Q: What surface of the head-to-tail adaptor from Caudoviricetes does this minibinder cover?

Target: MVEVEDSILKTTKKALNLPADYTAFDQDIIMHINSVFFTLEQLGLGPVGGGFTITGDEETWADYMGIDKYNAVRSYMYLQVRILFDPPTSSFALEALKQQAKEWEWRLNVYIESKPKGVTNV

Starting binder: SNKITSEEAHEITEDLYSVKDDKEVIEVLKKYEKQIDLLAAQFKNGEVDEDEGDLYILLFSLQGALALVAMKGGEYAKDPIFVKFLKEFNEIN

Folding the sequences together gives this model.
């Protein structure tokens, strides 16, 4: 089995059709990734205490989610960063991609709402 | 072999990103029918790794385009290639 890359930055760059060693856009891409992590935190996902961000290519999906990986989270990240960084050039294509982003956001909300809430407060 | 390449995926994605209407979506489906078939099979068979983000972007782009054509309901929603791929990609979720 070929080793699967787990770097948040490197995997997201592949979704943008960028080689891992092409770093010209890294600061812009990191900004977009961190913006999506902020949105995910508002939806109720992420490490206890919040505030997860990346600064380079060493932070991993395991750092964010631990062993229990929600494939929907990676998919949502790839999709949202693509829309932010390198969106479709036509309004038809952009609308199509944004509808997919809304679908994945809905799936994440349903998942989050199925979780027990407030249990640790009592 | 029997898998879409990253170069093919990038090419299809770029074409999809410039489509202006449902007719042009159908033209992309016809142009790349073999490659799109391979992509669908790879996802159905669990042959796409989590780090292949370019294949996921193409999947989402196709699903979005197919959904939008279906929602508009015009003559292109009746094209056999559209009906084929709408069914195939609905089975991937």
């Amino acid at each position: 089995m070929v080793e699967v890359e787990d770097s948040i930055l490197k995997t997201t760059k592949k979704a943008l059709n960028l080689p891992a060693d092409y770093t010209a856009f890294d600061q812009d891409i990191i900004m977009h990734i961190n913006s999506v992590f902020f949105t995910l935190e508002q939806l109720g996902l992420g490490p206890v205490g919040g505030g997860f961000t990346i600064t380079g290519d060493e932070e991993t999906w395991a750092d964010y989610m631990g062993i229990d990986k929600y494939n929907a989270v990676r998919s949502y990240m790839y999709l949202q960063v693509r829309i932010l960084f390198d969106p479709p050039t036509s309004s038809f294509a952009l609308e199509a991609l944004k509808q997919q982003a809304k679908e994945w956001e809905w799936r994440l909300n349903v998942y989050i709402e199925s979780k027990p809430k407030g249990v640790t407060n009592v | 072999s029997n898998k879409i390449t990253s170069e093919e995926a990038h090419e299809i994605t770029e074409d999809l990103y410039s489509v202006k209407d449902d007719k042009e979506v159908i033209e992309v489906l016809k142009k790349y029918e073999k490659q799109i078939d391979l992509l669908a099979a790879q996802f159905k068979n669990g042959e796409v790794d989590e780090d292949e983000g370019d294949l996921y972007i193409l999947l989402f782009s196709l699903q979005g385009a197919l959904a939008l054509v279906a929602m508009k309901g015009g003559e292109y929603a009746k094209d056999p290639i559209f009906v084929k791929f709408l069914k195939e990609f609905n089975e991937i979720n």

A: It covers a mostly helical surface, running from the target's Lys14 and Ala15 across Tyr78, Leu79 and Arg82 to the stretch between Phe92 and Trp104. Target loops around Val4, Asn17 and Ser90 also take part. The binder meets this surface with its first and third helices, a little of its second, and connecting loops. All structures and binding effects here are computed predictions rather than experimental measurements.

Q: The starting binder is our first working design. What does the change G53E do in its third helix?

A: It is predicted to destabilize the complex severely. Binder Gly53 only grazes the target's Ala15 and Tyr78, and with glutamate there is no reliable model of the complex. The site may lack room for a long side chain. Glycine stays.

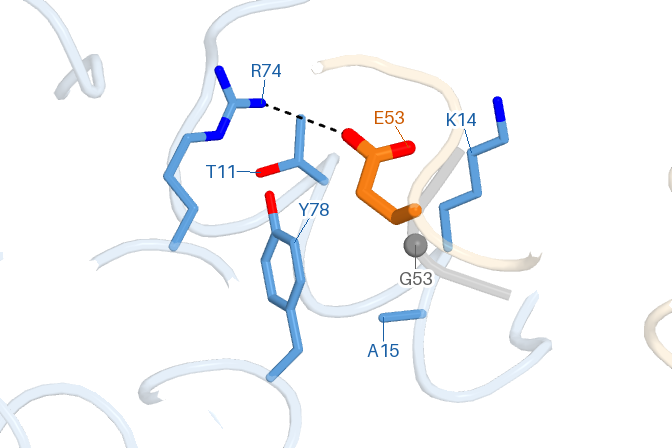
G53E near target Lys14, Ala15 and Tyr78, with the old side chain gray, the new one orange and target residues blue. Each close-up shows one of several predicted models, with close polar atoms joined by dashes; the description keeps to bonds found in a majority of the models.

Q: What about D22P, in the second helix?

A: The change is predicted to be neutral and is not kept. Proline rests against target Phe92, which the aspartate hardly reaches. Meanwhile, binder Lys72 trades its contact with that ring for a salt bridge to target Glu95, so gains and losses may cancel.

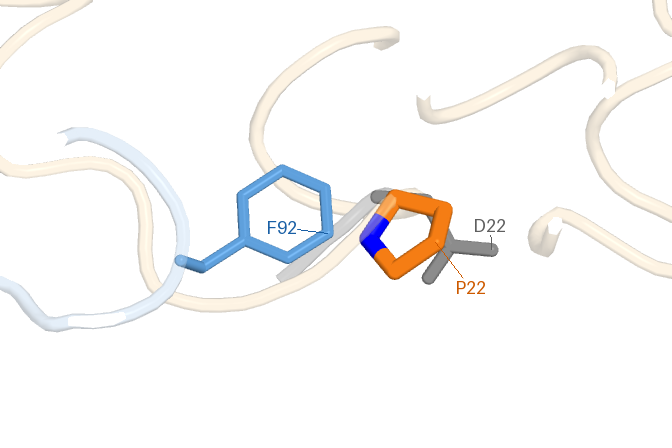
D22P beside target Phe92.

Q: How does V19H fare, in the loop after the first helix?

A: It is predicted to be strongly deleterious, so valine stays. Binder Val19 lies against target Phe92 and hydrogen-bonds through its backbone to target Ser90. Histidine yields no dependable bound arrangement, perhaps because its ring is too large for this spot.

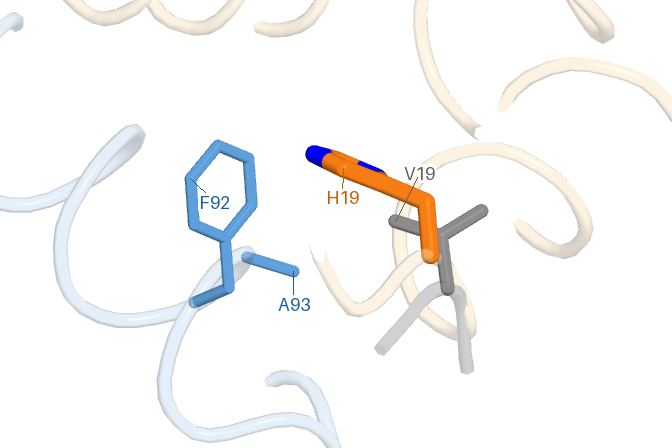
V19H with target Phe92 and Ala93.

Q: And G64K, in the third helix?

A: Lysine is predicted to destabilize the complex greatly and is set aside. Binder Gly64 sits just within reach of the target's Ala96 and Gln100. The variant cannot be placed with confidence, which may mean that the helices approach too closely here to admit lysine.

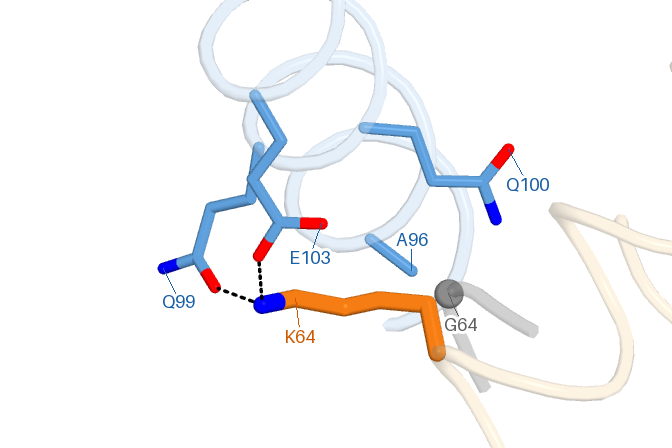
G64K among target Ala96, Gln99, Gln100 and Glu103.

Q: One helical turn earlier, what does F60L do?

A: It is predicted to stabilize the complex, and it enters the working design. Leucine keeps the phenylalanine's contacts with target Ser75, Leu79 and Trp104 and adds target Gln100, although binder Asp51 lets go of target Val4 and Glu5. A smaller, branched side chain probably fits this largely hydrophobic patch better than a flat ring.

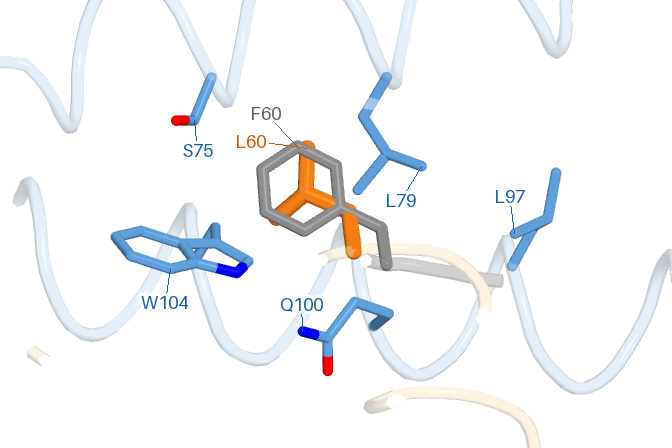
F60L with target Ser75, Leu79, Gln100 and Trp104.

Q: Back in the second helix, how does D22I compare?

A: It is predicted to be highly deleterious, and aspartate remains. Isoleucine makes fuller contact with target Phe92, but the binder's Ile57, Leu68 and Lys72 lose their packing against the target's Arg82, Glu95 and Phe92, respectively. Since proline is tolerated, the likely trouble is a shift in how the binder sits, more than the lost charge.

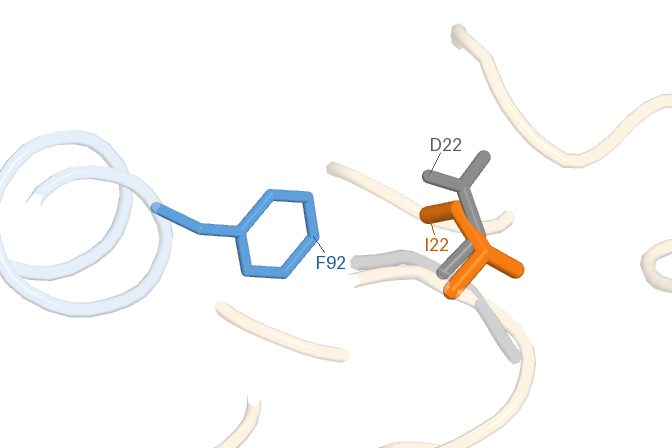
D22I next to target Phe92.

Q: What comes of D54Q, in the third helix?

A: This change is predicted to be beneficial and is carried forward. The aspartate only brushes target Lys14 and Ala15. Glutamine hydrogen-bonds to the target's Lys14 backbone and to its Asn17, and packs against its Ala15 and Asn17. The longer, neutral amide can donate hydrogen bonds, which plausibly explains the gain. Nearby, binder Asp49 and Asp51 regain contact with target Val4, while binder Glu50 loses its salt bridge to target Arg74.

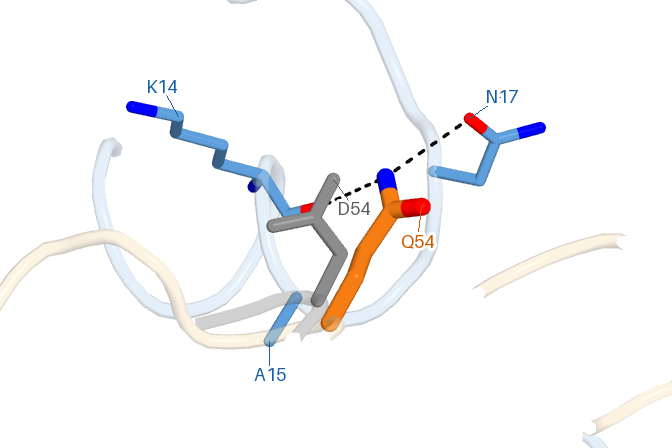
D54Q with target Lys14, Ala15 and Asn17.

Q: And I57W, a turn further along?

A: Tryptophan is predicted to destabilize the complex sharply, so isoleucine is retained. Binder Ile57 nestles among target Ala15, Tyr78 and Arg82. No trustworthy model emerges for the variant, and a reasonable inference is that the indole overfills that space.

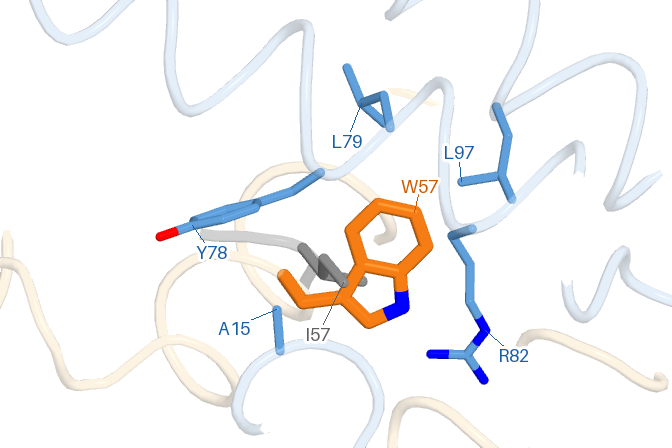
I57W amid target Ala15, Tyr78, Leu79 and Arg82.

Q: What happens with E14Q, in the first helix?

A: It is predicted to be deleterious and is dropped. Binder Glu14 forms a salt bridge with target Arg82, whereas glutamine finds no lasting partner. Binder Gln54 also loses its packing against target Ala15. Glutamate and glutamine are close in size, so the charge appears to be what matters.

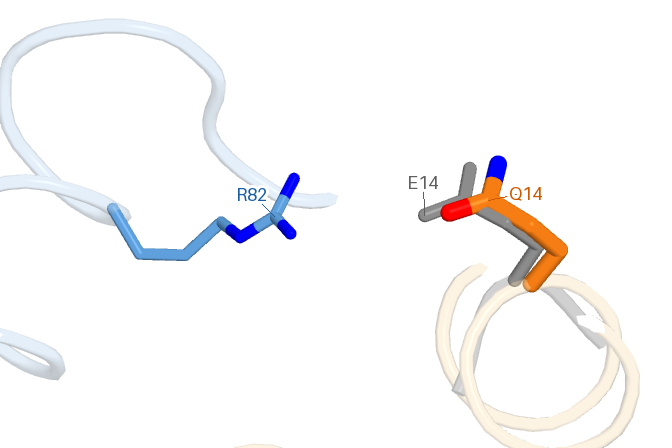
E14Q opposite target Arg82.

Q: What if L60F puts the original residue back?

A: That trial is predicted to be strongly deleterious, and leucine stays. Phenylalanine still touches target Ser75, Leu79 and Trp104, but the contact with target Gln100 disappears. The preference for leucine therefore holds with binder Gln54 present too.

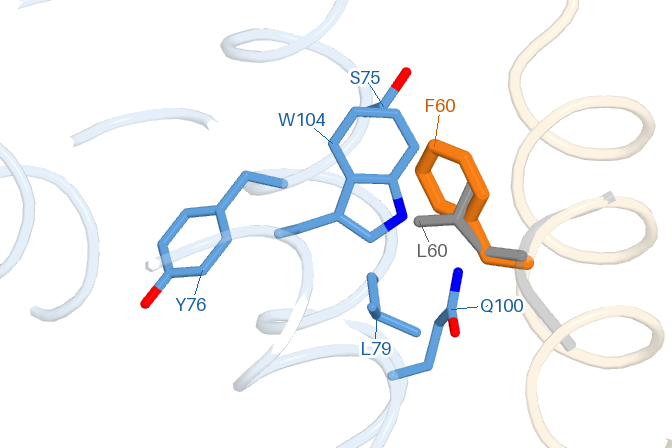
L60F surrounded by target Ser75, Leu79, Gln100 and Trp104.

Q: How about S61F, next door?

A: The predicted effect is neutral, so serine is kept. It scarcely meets target Leu97, while phenylalanine packs against target Ala93, Ala96 and Leu97. However, binder Tyr17 leaves target Leu97 and forms hydrogen bonds to target Arg82 and the backbone of target Asp86, and binder Tyr56 loses a hydrogen bond to target Asn71. The ring seems to redistribute contacts without net gain.

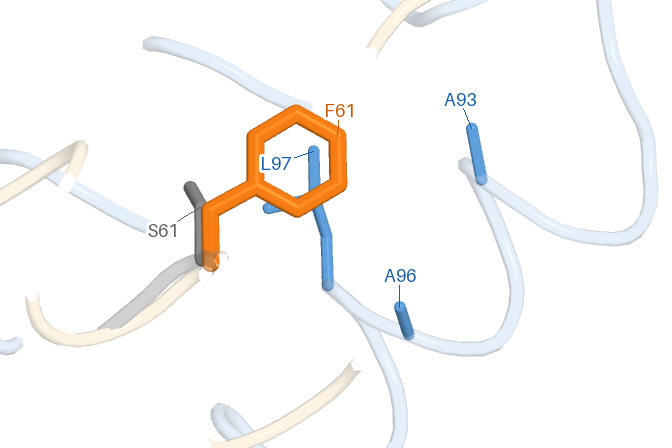
S61F facing target Ala93, Ala96 and Leu97.

Q: Returning to the loop, what does V19L do?

A: It is predicted to destabilize the complex substantially and is not adopted. The backbone hydrogen bond to target Ser90 survives, but both this residue and binder Lys72 lose contact with target Phe92. Taken with histidine, this suggests that side chains larger than valine fit poorly.

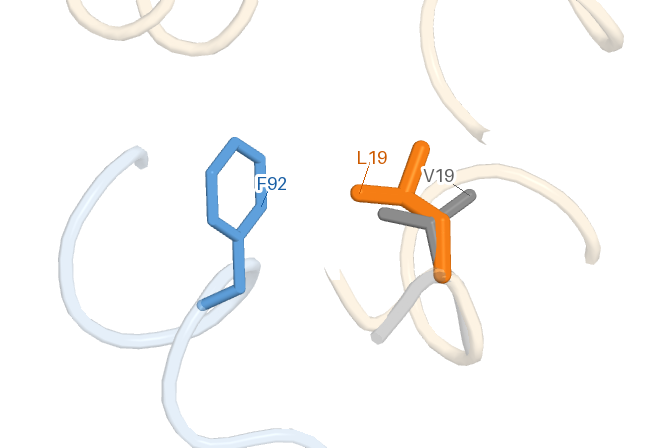
V19L near target Phe92.

Q: And A65L, in the third helix?

A: Leucine here is predicted to stabilize the complex, and it joins the working design. Alanine makes only glancing contact with target Ala96, while leucine packs against both that residue and target Phe92. The added reach probably buries more nonpolar surface.

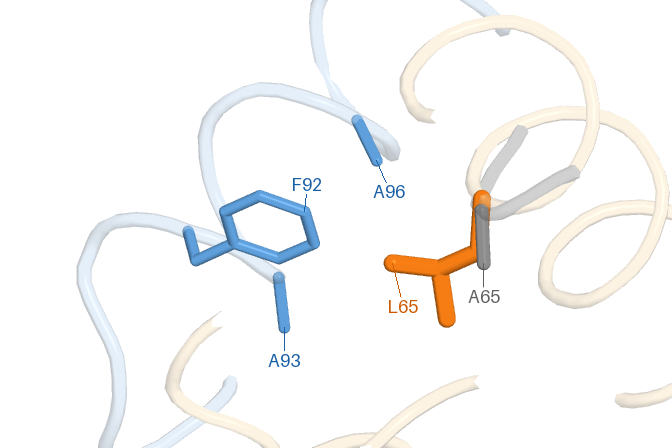
A65L with target Phe92, Ala93 and Ala96.

Q: How does the loop take V19A?

A: The change is predicted to be neutral, leaving valine in place. Alanine keeps the backbone hydrogen bond to target Ser90 but loses valine's contact with target Phe92. Binder Val69 now touches that ring and binder Leu65 reaches target Ala93, which may compensate.

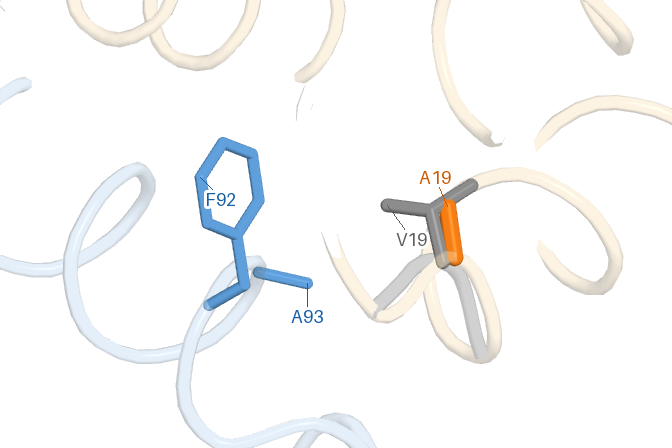
V19A alongside target Phe92 and Ala93.

Q: What does G53E do in the present working design?

A: Again it is predicted to be severely deleterious, and it is rejected. Where glycine has little contact, glutamate now packs against target Thr11, Lys14, Ala15 and Tyr78 and forms salt bridges with target Lys14 and Arg74. Yet binder Tyr17 loses its backbone hydrogen bond with target Ser90, and binder Asp49 and Glu50 lose their packing against target Val4 and Arg74, respectively. Making room for glutamate may push the binder out of position.

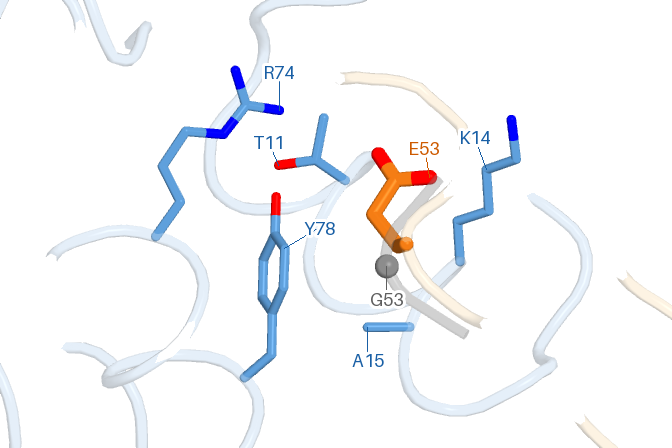
G53E among target Thr11, Lys14, Ala15, Arg74 and Tyr78.

Q: What about G64L?

A: It is predicted to destabilize the complex greatly, so glycine remains. Leucine packs against target Leu97, Gln100 and Trp104, but binder Leu60 and Gln63 lose their contacts with target Gln100, and binder Lys72 leaves target Phe92. Charged and hydrophobic replacements both fare badly, which points to size as the problem.

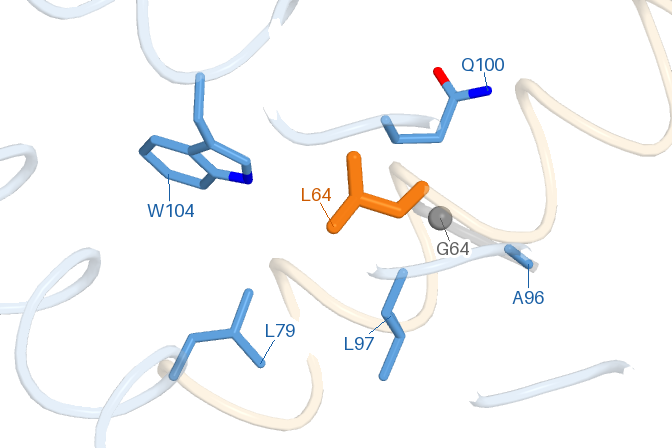
G64L with target Ala96, Leu97, Gln100 and Trp104.

Q: And L65I?

A: This change is predicted to be neutral, and leucine is retained. Isoleucine keeps the contact with target Ala96 but gives up target Phe92. The contacts do not explain why that loss costs so little, though it suggests that reaching the ring is not essential here.

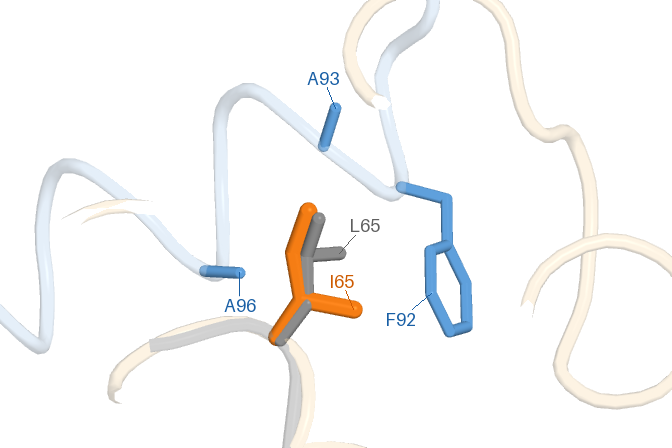
L65I beside target Phe92, Ala93 and Ala96.

Q: Which design ranks best overall?

A: The one carrying F60L, D54Q and A65L. Together these changes are predicted to stabilize the complex greatly relative to the start, and the interface is modelled with confidence.

Final binder: SNKITSEEAHEITEDLYSVKDDKEVIEVLKKYEKQIDLLAAQFKNGEVDEDEGQLYILLLSLQGLLALVAMKGGEYAKDPIFVKFLKEFNEIN

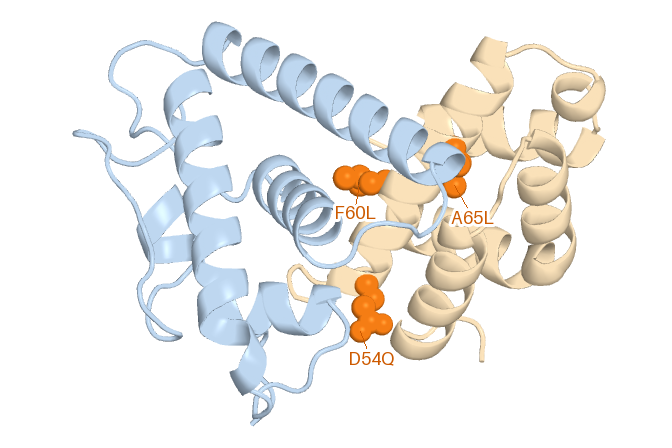
The whole final complex, with the target pale blue, the binder pale orange and the side chains changed by D54Q, F60L and A65L as orange spheres.

Q: So what does this target want from a binder?

A: The predictions favor medium-sized aliphatic side chains along the binder's third helix: isoleucine at 57 against target Ala15 and Tyr78, leucine at 60 against target Leu79 and Trp104, and leucine or isoleucine at 65 over target Ala96. Among polar residues, they favor glutamine at binder position 54, bonding to target Lys14 and Asn17, and a negative charge at binder position 14, facing target Arg82. Binder Tyr17 and Val19 hold the target's loop around Ser90 through backbone hydrogen bonds. No trial varies that tyrosine, and alanine serves about as well as the valine.

The predictions also favor keeping glycine at binder positions 53 and 64, and avoiding tryptophan at 57, phenylalanine at 60, isoleucine at 22, and leucine or histidine at 19. Extra contacts appear to help only where there is room for them, since a side chain can gain partners of its own while unsettling the rest of the interface.